The target is a PepSY domain-containing protein from Alphaproteobacteria.

Target sequence: MTEATEQTRRFSVQARHVDAHHARVLEETSFEAAAVAYAEEFGLPFADEHEMSVVVRDLDNGHQHSFRIDLDTGDTTATG

Starting nanobody, numbered sequentially along the chain: QVQLQESGGGLVQPGGSLRLSCAASGFTFSIRGMGWFRQAPGKEREFVAASNLRIGRTNYADSVKGRFTISTDNAKNTVYLQMNSLNSGDTAVYYCAARVRPAKGLRSPSAYDYWGQGTQVTVSS

Co-folded model of the target and the binder:
């Protein structure tokens, strides 16, 4: 825990409809930021899909949230 | 810590084409995405196109889709905007923008951390 700058936390992120073993660990400031970062890094560059669903888990406390992400705009909606 | 410099603007007739370039320098390895915005006199800066530099996904404003193409040359840290079939509504100062953080609302100027000084595009009959 620090007070010096904007604090990041470690999150495990995975797409809902792909193999759970492909989860990625990201360091971001919030659940939503981790979800957006995952979609940006691991989205489908050639697919016709316009959205992705992801599950984000905070690795320190185990809290988990789900998001739906517009792959074109980055807009996100919490879904769980 | 990122500097952006646009080039390629100018005067063009309706139906013509221009290619804008934006060269990035500084901490370019931190750039996650780049885009183009434009601003006509008396109007707010509006989204034109953006590219996710990690996976290459692109996104266009409806008003330019099919006419404009964003592309990148990662070896030169440069993004391009090919503008075809230009009309008077495309007259504006075009700004290159870069972001170094994940962001939602990638069509909003607030998603971008660094901006160039702009290049004028004028479409006149």
């Amino acid at each position: 825990m620090t007070e010096a700058t904007e604090q990041t936390r470690r999150f495990s992120v995975q797409a809902r409809h792909v193999d759970a073993h492909h989860a990625r660990v990201l360091e971001e400031t919030s659940f939503e930021a981790a979800a957006v970062a995952y979609a940006e890094e691991f989205g489908l560059p050639f697919a016709d899909e316009h959205e992705m669903s992801v599950v984000v888990r905070d690795l320190d406390n185990g809290h988990q949230h789900s998001f739906r992400i517009d792959l074109d705009t980055g807009d996100t909606t919490a879904t769980g | 810590q990122v500097q952006l410099q646009e080039s390629g603007g100018g005067l063009v007739q309706p139906g013509g084409s221009l290619r804008l370039s934006c060269a990035a320098s500084g901490f370019t390895f931190s750039i996650r995405g780049m885009g183009w915005f434009r601003q006509a006199p008396g109007k707010e800066r509006e989204f034109v196109a953006a590219s996710n530099l990690r996976i290459g996904r692109t996104n266009y404003a409806d008003s330019v889709k099919g006419r404009f193409t964003i592309s990148t040359d990662n070896a030169k840290n440069t993004v391009y905007l090919q503008m075809n079939s230009l009309n008077s509504g495309d007259t504006a100062v075009y700004y290159c923008a870069a972001r170094v953080r994940p962001a939602k609302g990638l069509r909003s100027p607030s998603a971008y951390d660094y901006w160039g000084q702009g290049t004028q595009v004028t479409v006149s009959s």

All structures and outcomes here are computed predictions about the binding interface, not measurements.

Would the binder be predicted to bind better or worse after K104R and L106S? In its CDR3, Lys104 forms a salt bridge with the target's Glu32, and Leu106 rests against the target's Thr73 and Gly74. Neither, it should be similar. Arg104 touches Glu32 without the bridge, while Ser106 trades packing for an extra hydrogen bond to the Thr73 backbone, so gains and losses may cancel. The starting design remains the reference, the best so far.

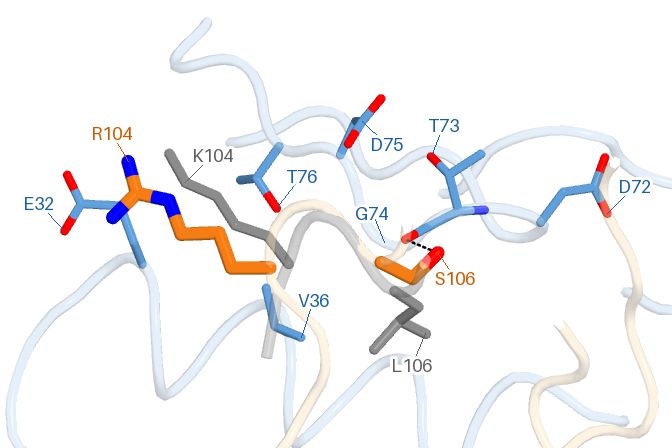
K104R and L106S near target Glu32 and Thr73, with old side chains gray, new ones orange and target residues blue. Dashes in these pictures mark polar contacts in a single prediction; a bond that most other predictions lack is treated as absent in the text.

Is predicted binding diminished in the R54M, G105R mutant? Arg54 in CDR2 pairs with the target's Glu41, and the Gly105 backbone hydrogen-bonds to the target's Thr73 and Asp75. No; it is greatly enhanced. Met54 lies against target Glu40, while Arg105 only grazes the target, though its charge may suit the acidic surroundings. Neither mutation can take sole credit, and both enter the reference.

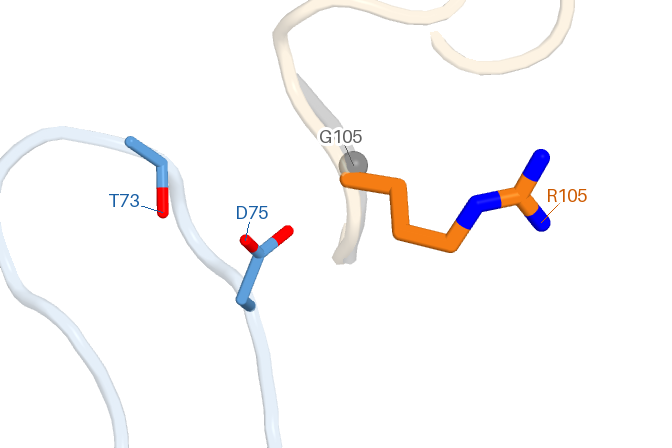
G105R beside target Thr73 and Asp75.

Would I55F with R101K be a step backward in the predictions? The binder's Ile55 nestles among target Glu40, Gly43, Leu44 and Leu71, while its Arg101 hardly reaches Glu40. Yes, binding worsens sharply. No reliable complex emerges. A phenyl ring may be too bulky at position 55, though R101K could also contribute.

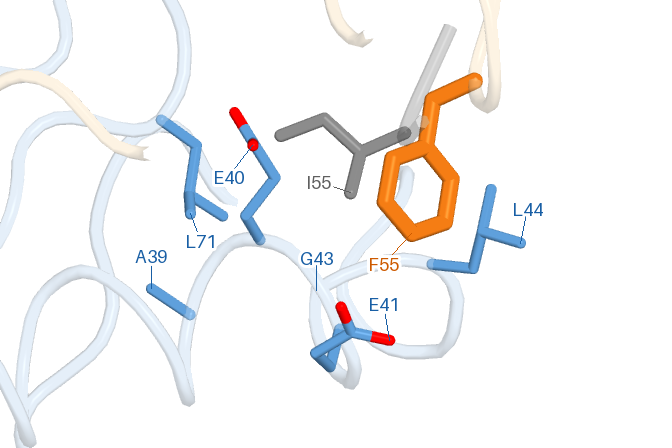
I55F overlaid on the reference pose, near target Glu40, Leu44 and Leu71.

Is R105L predicted to be harmful or helpful? The binder's Arg105 just brushes target Thr73, Gly74 and Asp75. Very harmful, apparently. Leucine makes equally faint contact, and the binder's Ile55 loses target Leu71. The contacts explain little, but arginine may supply a longer-range attraction to this acidic target.

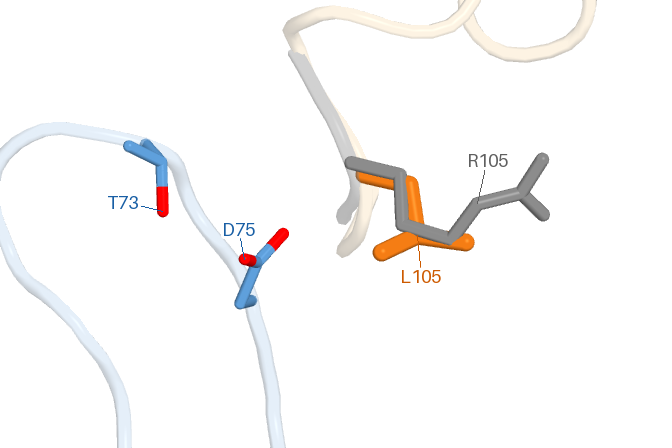
R105L beside target Thr73 and Asp75.

Answer with up, down, or flat: how do R105D, L106V and R107D affect predicted binding? These CDR3 positions face the target's Thr73, which Arg105 skims and Leu106 and Arg107 press against. Far down. The mutant has no dependable placement, plausibly because the new aspartates are repelled near target Asp72 and Asp75.

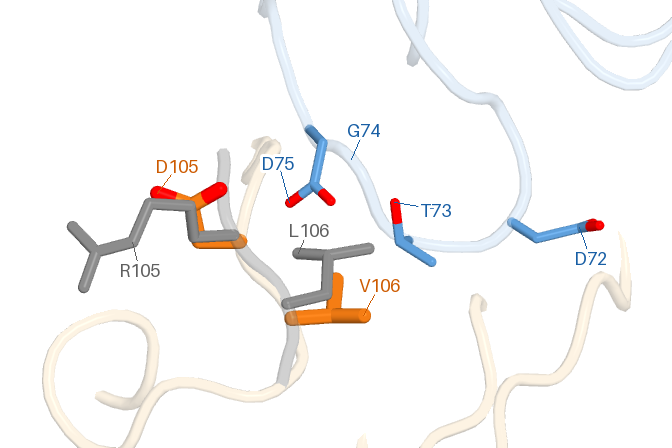
L106V and R105D overlaid on the reference pose, near target Asp72, Thr73 and Asp75.

Should the binder bind better or worse after R57S, R99Q and R105K? Arg57 pairs with target Asp72 and hydrogen-bonds to the backbone of Phe46, Ala47 and Glu49; Arg99 pairs with target Glu40; Arg105 makes little contact. Much worse, the prediction says. The binding mode becomes uncertain, perhaps from losing charge pairs on both sides of the site.

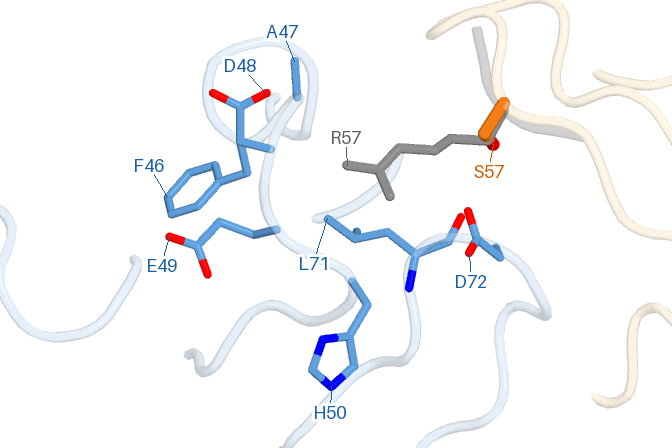
R57S overlaid on the reference pose, near target Phe46, Ala47, Glu49 and Asp72.

Is computed binding diminished by R32Y and M54N? Arg32 in CDR1 forms salt bridges with the target's helical Glu40 and Glu41, and the binder's Met54 leans on Glu40. Yes, greatly diminished. Tyr32 hydrogen-bonds to Glu41, but Asn54 scarcely reaches either glutamate. Lost charge and lost packing probably add up.

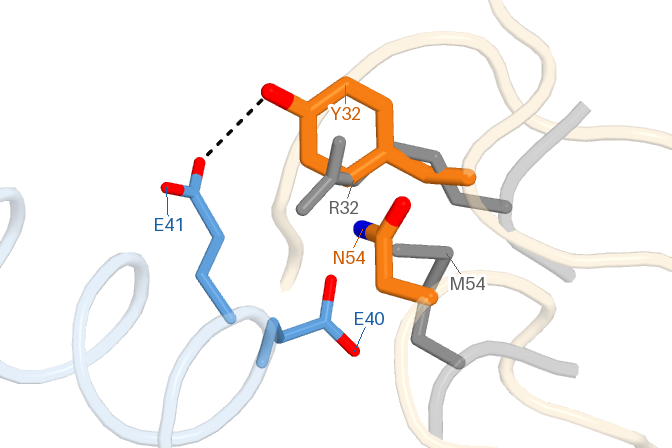
R32Y and M54N beside target Glu40 and Glu41.

Would L106W be a step backward for predicted binding? The binder's Leu106 covers target Thr73 and Gly74 and shares a backbone hydrogen bond with Thr73. No, a step forward. Trp106 keeps these contacts and extends to target Glu40 and Asp72, while the binder's Pro102 gains Ala33 and its Lys104 gains Thr76. The broad ring seems to span the gap between the target's helix and loop. L106W joins the reference.

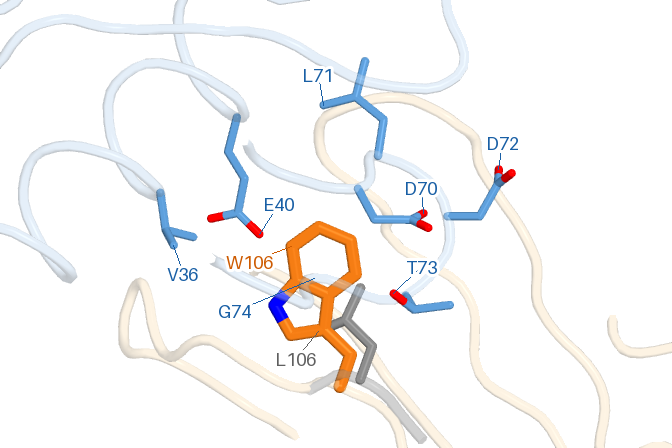
L106W among target Glu40, Asp72, Thr73 and Gly74.

Are R32K, I55V and P102I expected to be harmful or helpful? Arg32 pairs with target Glu40 and Glu41, Ile55 touches Glu40 and Leu71, and Pro102 sits on the target helix at Ala33, Val36 and Ala37. Severely harmful, it seems. The mutant cannot be placed with confidence. Shorter side chains at 32 and 55 or a looser CDR3 without proline could be responsible.

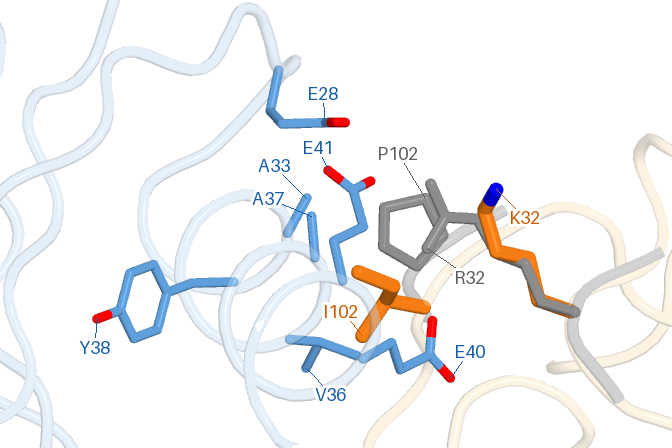
P102I and R32K overlaid on the reference pose, near target Val36, Ala37, Glu40 and Glu41.

Up, down, or flat: what does N52L do to modelled binding? Asn52 in CDR2 hydrogen-bonds to the target's Glu40. Down, by a lot. Leucine touches Glu40 but cannot donate that bond, and the binder's Met54 and Ile55 shift toward target Glu41. The carboxylate likely needs a polar partner here.

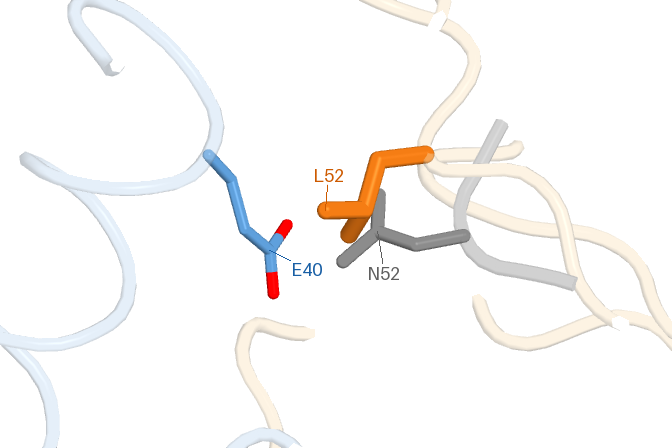
N52L beside target Glu40.

Would predicted binding be better or worse after R32K, R57Y and R99S? The binder's Arg32 bridges to target Glu40 and Glu41, its Arg57 to Asp72 and its Arg99 to Glu40. Far worse, apparently. No trustworthy arrangement is found. The mutant sheds positive charge and replaces both arginines that hold Glu40, though no single cause is isolated.

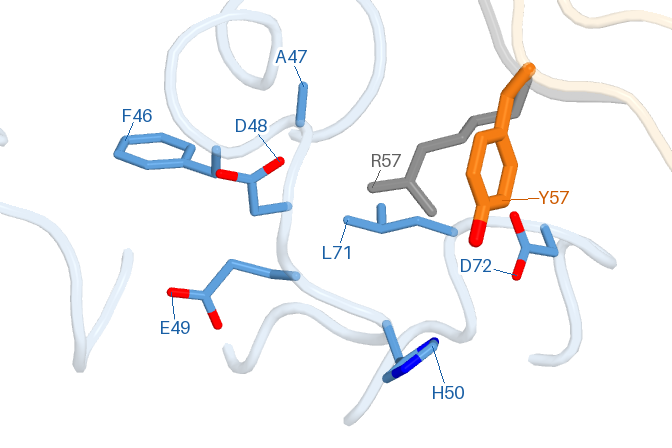
R57Y overlaid on the reference pose, near target Ala47, Leu71 and Asp72.

Is binding expected to be diminished in the M54E, A103P mutant? Met54 rests on target Glu40, and Ala103 lies at the fringe of target Val36. Yes, severely. The complex is no longer well defined. Glu54 would face the target's glutamates, and proline might distort CDR3.

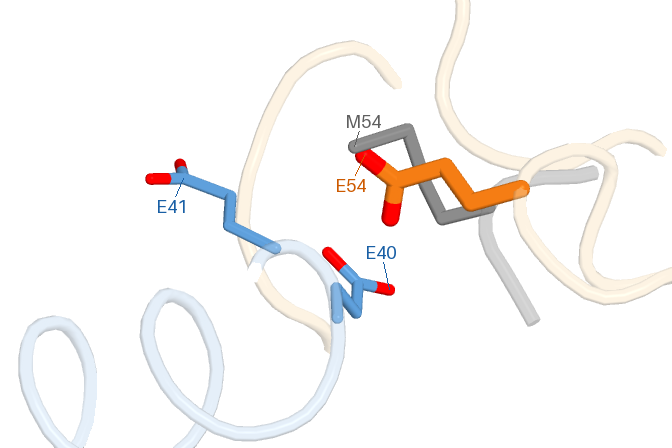
M54E overlaid on the reference pose, beside target Glu40 and Glu41.

Would R32Y with M54R be a predicted step backward? Arg32 pairs with target Glu40 and Glu41, and Met54 contacts Glu40. Yes, binding worsens. Tyr32 lies against both glutamates and hydrogen-bonds to Glu41, while Arg54 regains its original salt bridge to Glu41. That bridge apparently cannot make up for what Arg32 and Met54 provide.

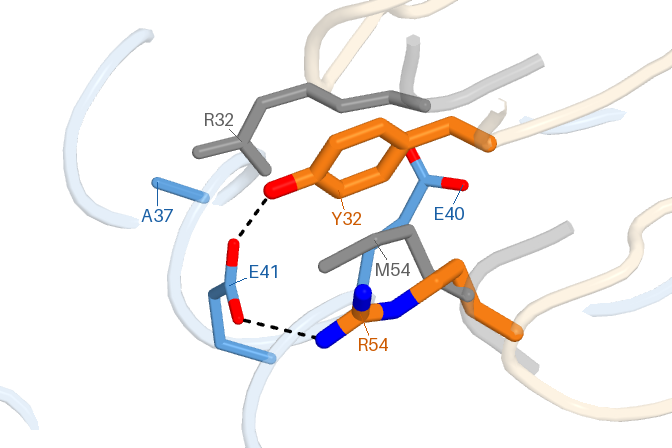
R32Y and M54R beside target Glu40 and Glu41.

Is I55K harmful or helpful to computed binding? The binder's Ile55 fits between target Glu40 and Leu71. Strongly harmful, apparently. The mutant finds no convincing fit. Even on an acidic target, this spot seems to want a compact hydrophobic side chain rather than a charge.

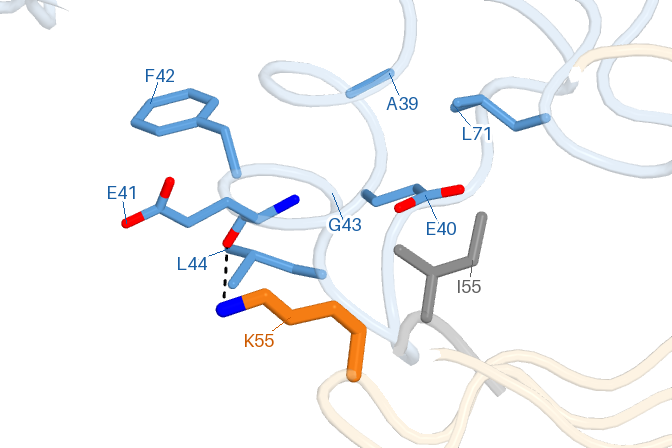
I55K near target Glu40, Leu44 and Leu71.

Does W106M send predicted binding up, down, or leave it flat? The binder's Trp106 spreads over target Glu40, Asp72, Thr73 and Gly74. Steeply down. Methionine keeps only Thr73, including the backbone hydrogen bond, and the binder's Pro102 and Lys104 lose Ala33 and Thr76. A flexible chain probably cannot fill the ring's space.

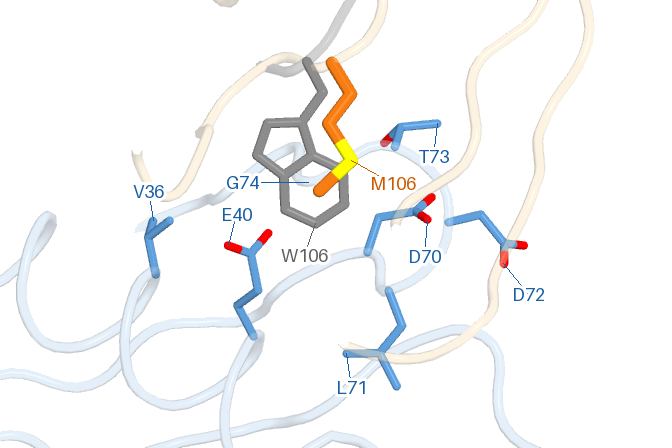
W106M among target Glu40, Asp72, Thr73 and Gly74.

Should the binder bind better or worse after W106T, which replaces that same ring reaching from target Glu40 to Gly74? Much worse, by prediction. Thr106 adds a hydrogen bond to the Thr73 backbone but gives up the wider packing. Coverage seems to matter more here than an extra polar bond.

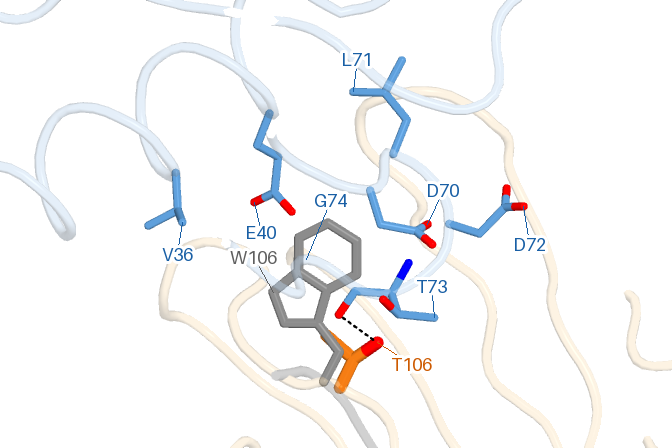
W106T among target Glu40, Asp72, Thr73 and Gly74.

Is modelled binding diminished by R32N, which replaces the binder arginine paired with target Glu40 and Glu41? Yes, diminished. Asn32 hydrogen-bonds to Glu40, but both salt bridges disappear. This lone mutation suggests that arginine's charge and reach matter.

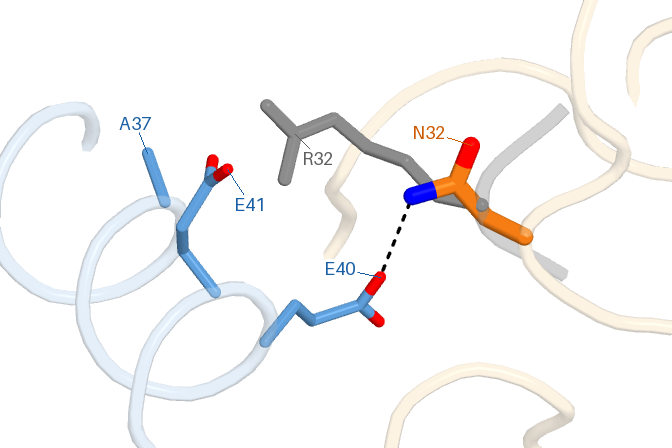
R32N beside target Glu40 and Glu41.

Would R57N, N59V and Y114G be a step backward in predicted binding? Arg57 pairs with target Asp72, touches Leu71 and hydrogen-bonds to the Ala47 and Glu49 backbone. Asn59 only skirts target Asp72 and Thr73, and Tyr114 has no consistent contact. No, a step forward. Asn57 hydrogen-bonds to Asp72 and the backbone of Ala47 and Leu71, Val59 settles against Asp72, and the binder's Arg107 gains a salt bridge to Asp75. Gly114 stays out of contact. CDR2 may fit more snugly, but the credit cannot be divided. All three mutations join the reference.

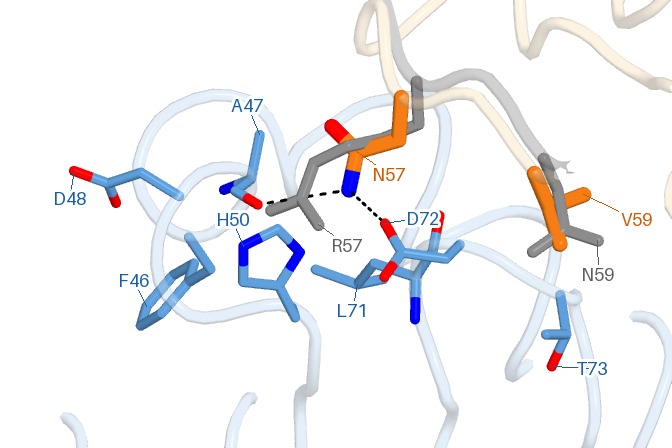
R57N and N59V near target Ala47, Leu71 and Asp72.

Are M54F, R99Y and R107H predicted to be harmful or helpful? Met54 lies along target Glu40 and Glu41, Arg99 pairs with Glu40, and Arg107 touches Thr73 and pairs with Asp75. Very harmful, apparently. No credible docking remains, possibly because rings replace the salt-bridging arginines.

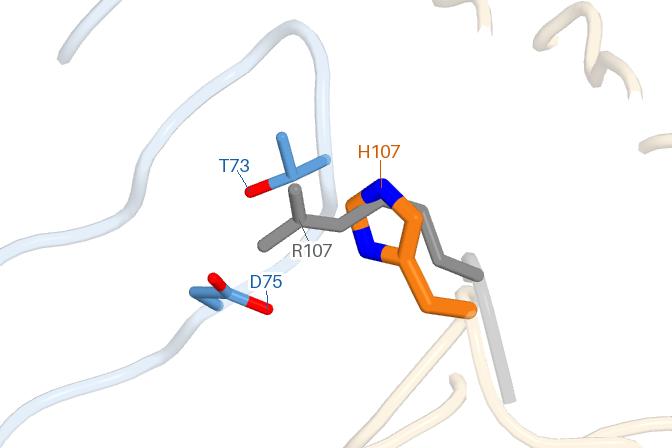
R107H overlaid on the reference pose, beside target Thr73 and Asp75.

The best design overall carries R54M, R57N, N59V, G105R, L106W and Y114G. It has a confidently modelled interface and is predicted to bind far better than the starting nanobody.

Final sequence: QVQLQESGGGLVQPGGSLRLSCAASGFTFSIRGMGWFRQAPGKEREFVAASNLMIGNTVYADSVKGRFTISTDNAKNTVYLQMNSLNSGDTAVYYCAARVRPAKRWRSPSAYDGWGQGTQVTVSS

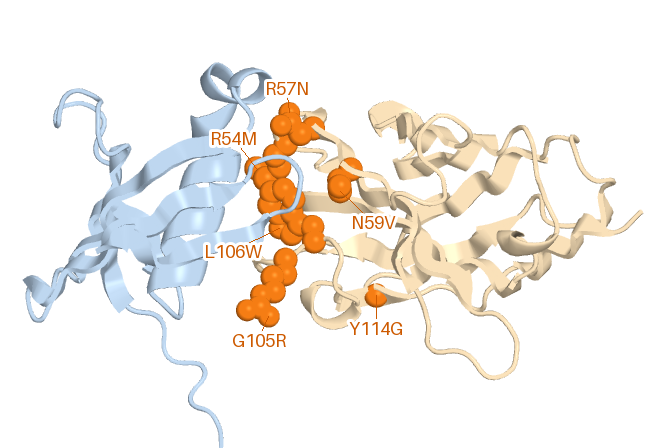
The final complex, with the target pale blue, the binder pale orange and side chains that differ from the start as orange spheres.

The predictions favor a binder that surrounds the target's Glu40 and also grips its stretch from Leu71 to Asp75. On the helix side, that means arginines at binder positions 32 and 99, a hydrogen-bonding asparagine at 52, and packing from Met54, Ile55 and Pro102. On the loop side, they favor a broad tryptophan at 106 between arginines at 105 and 107, with Asn57 and Val59 against target Asp72. The evidence is most direct at binder positions 32, 52, 55, 105 and 106, each mutated alone; the others change only in combination.

The predictions disfavor shrinking Trp106, putting leucine at 52 or 105, putting lysine at 55, and removing the charge at 32. Mutants that bring acidic side chains to this acidic surface also fare badly. Yet positive charge is not wanted everywhere, since the best design gives up arginines at 54 and 57 and uses neutral side chains for packing and hydrogen bonds there.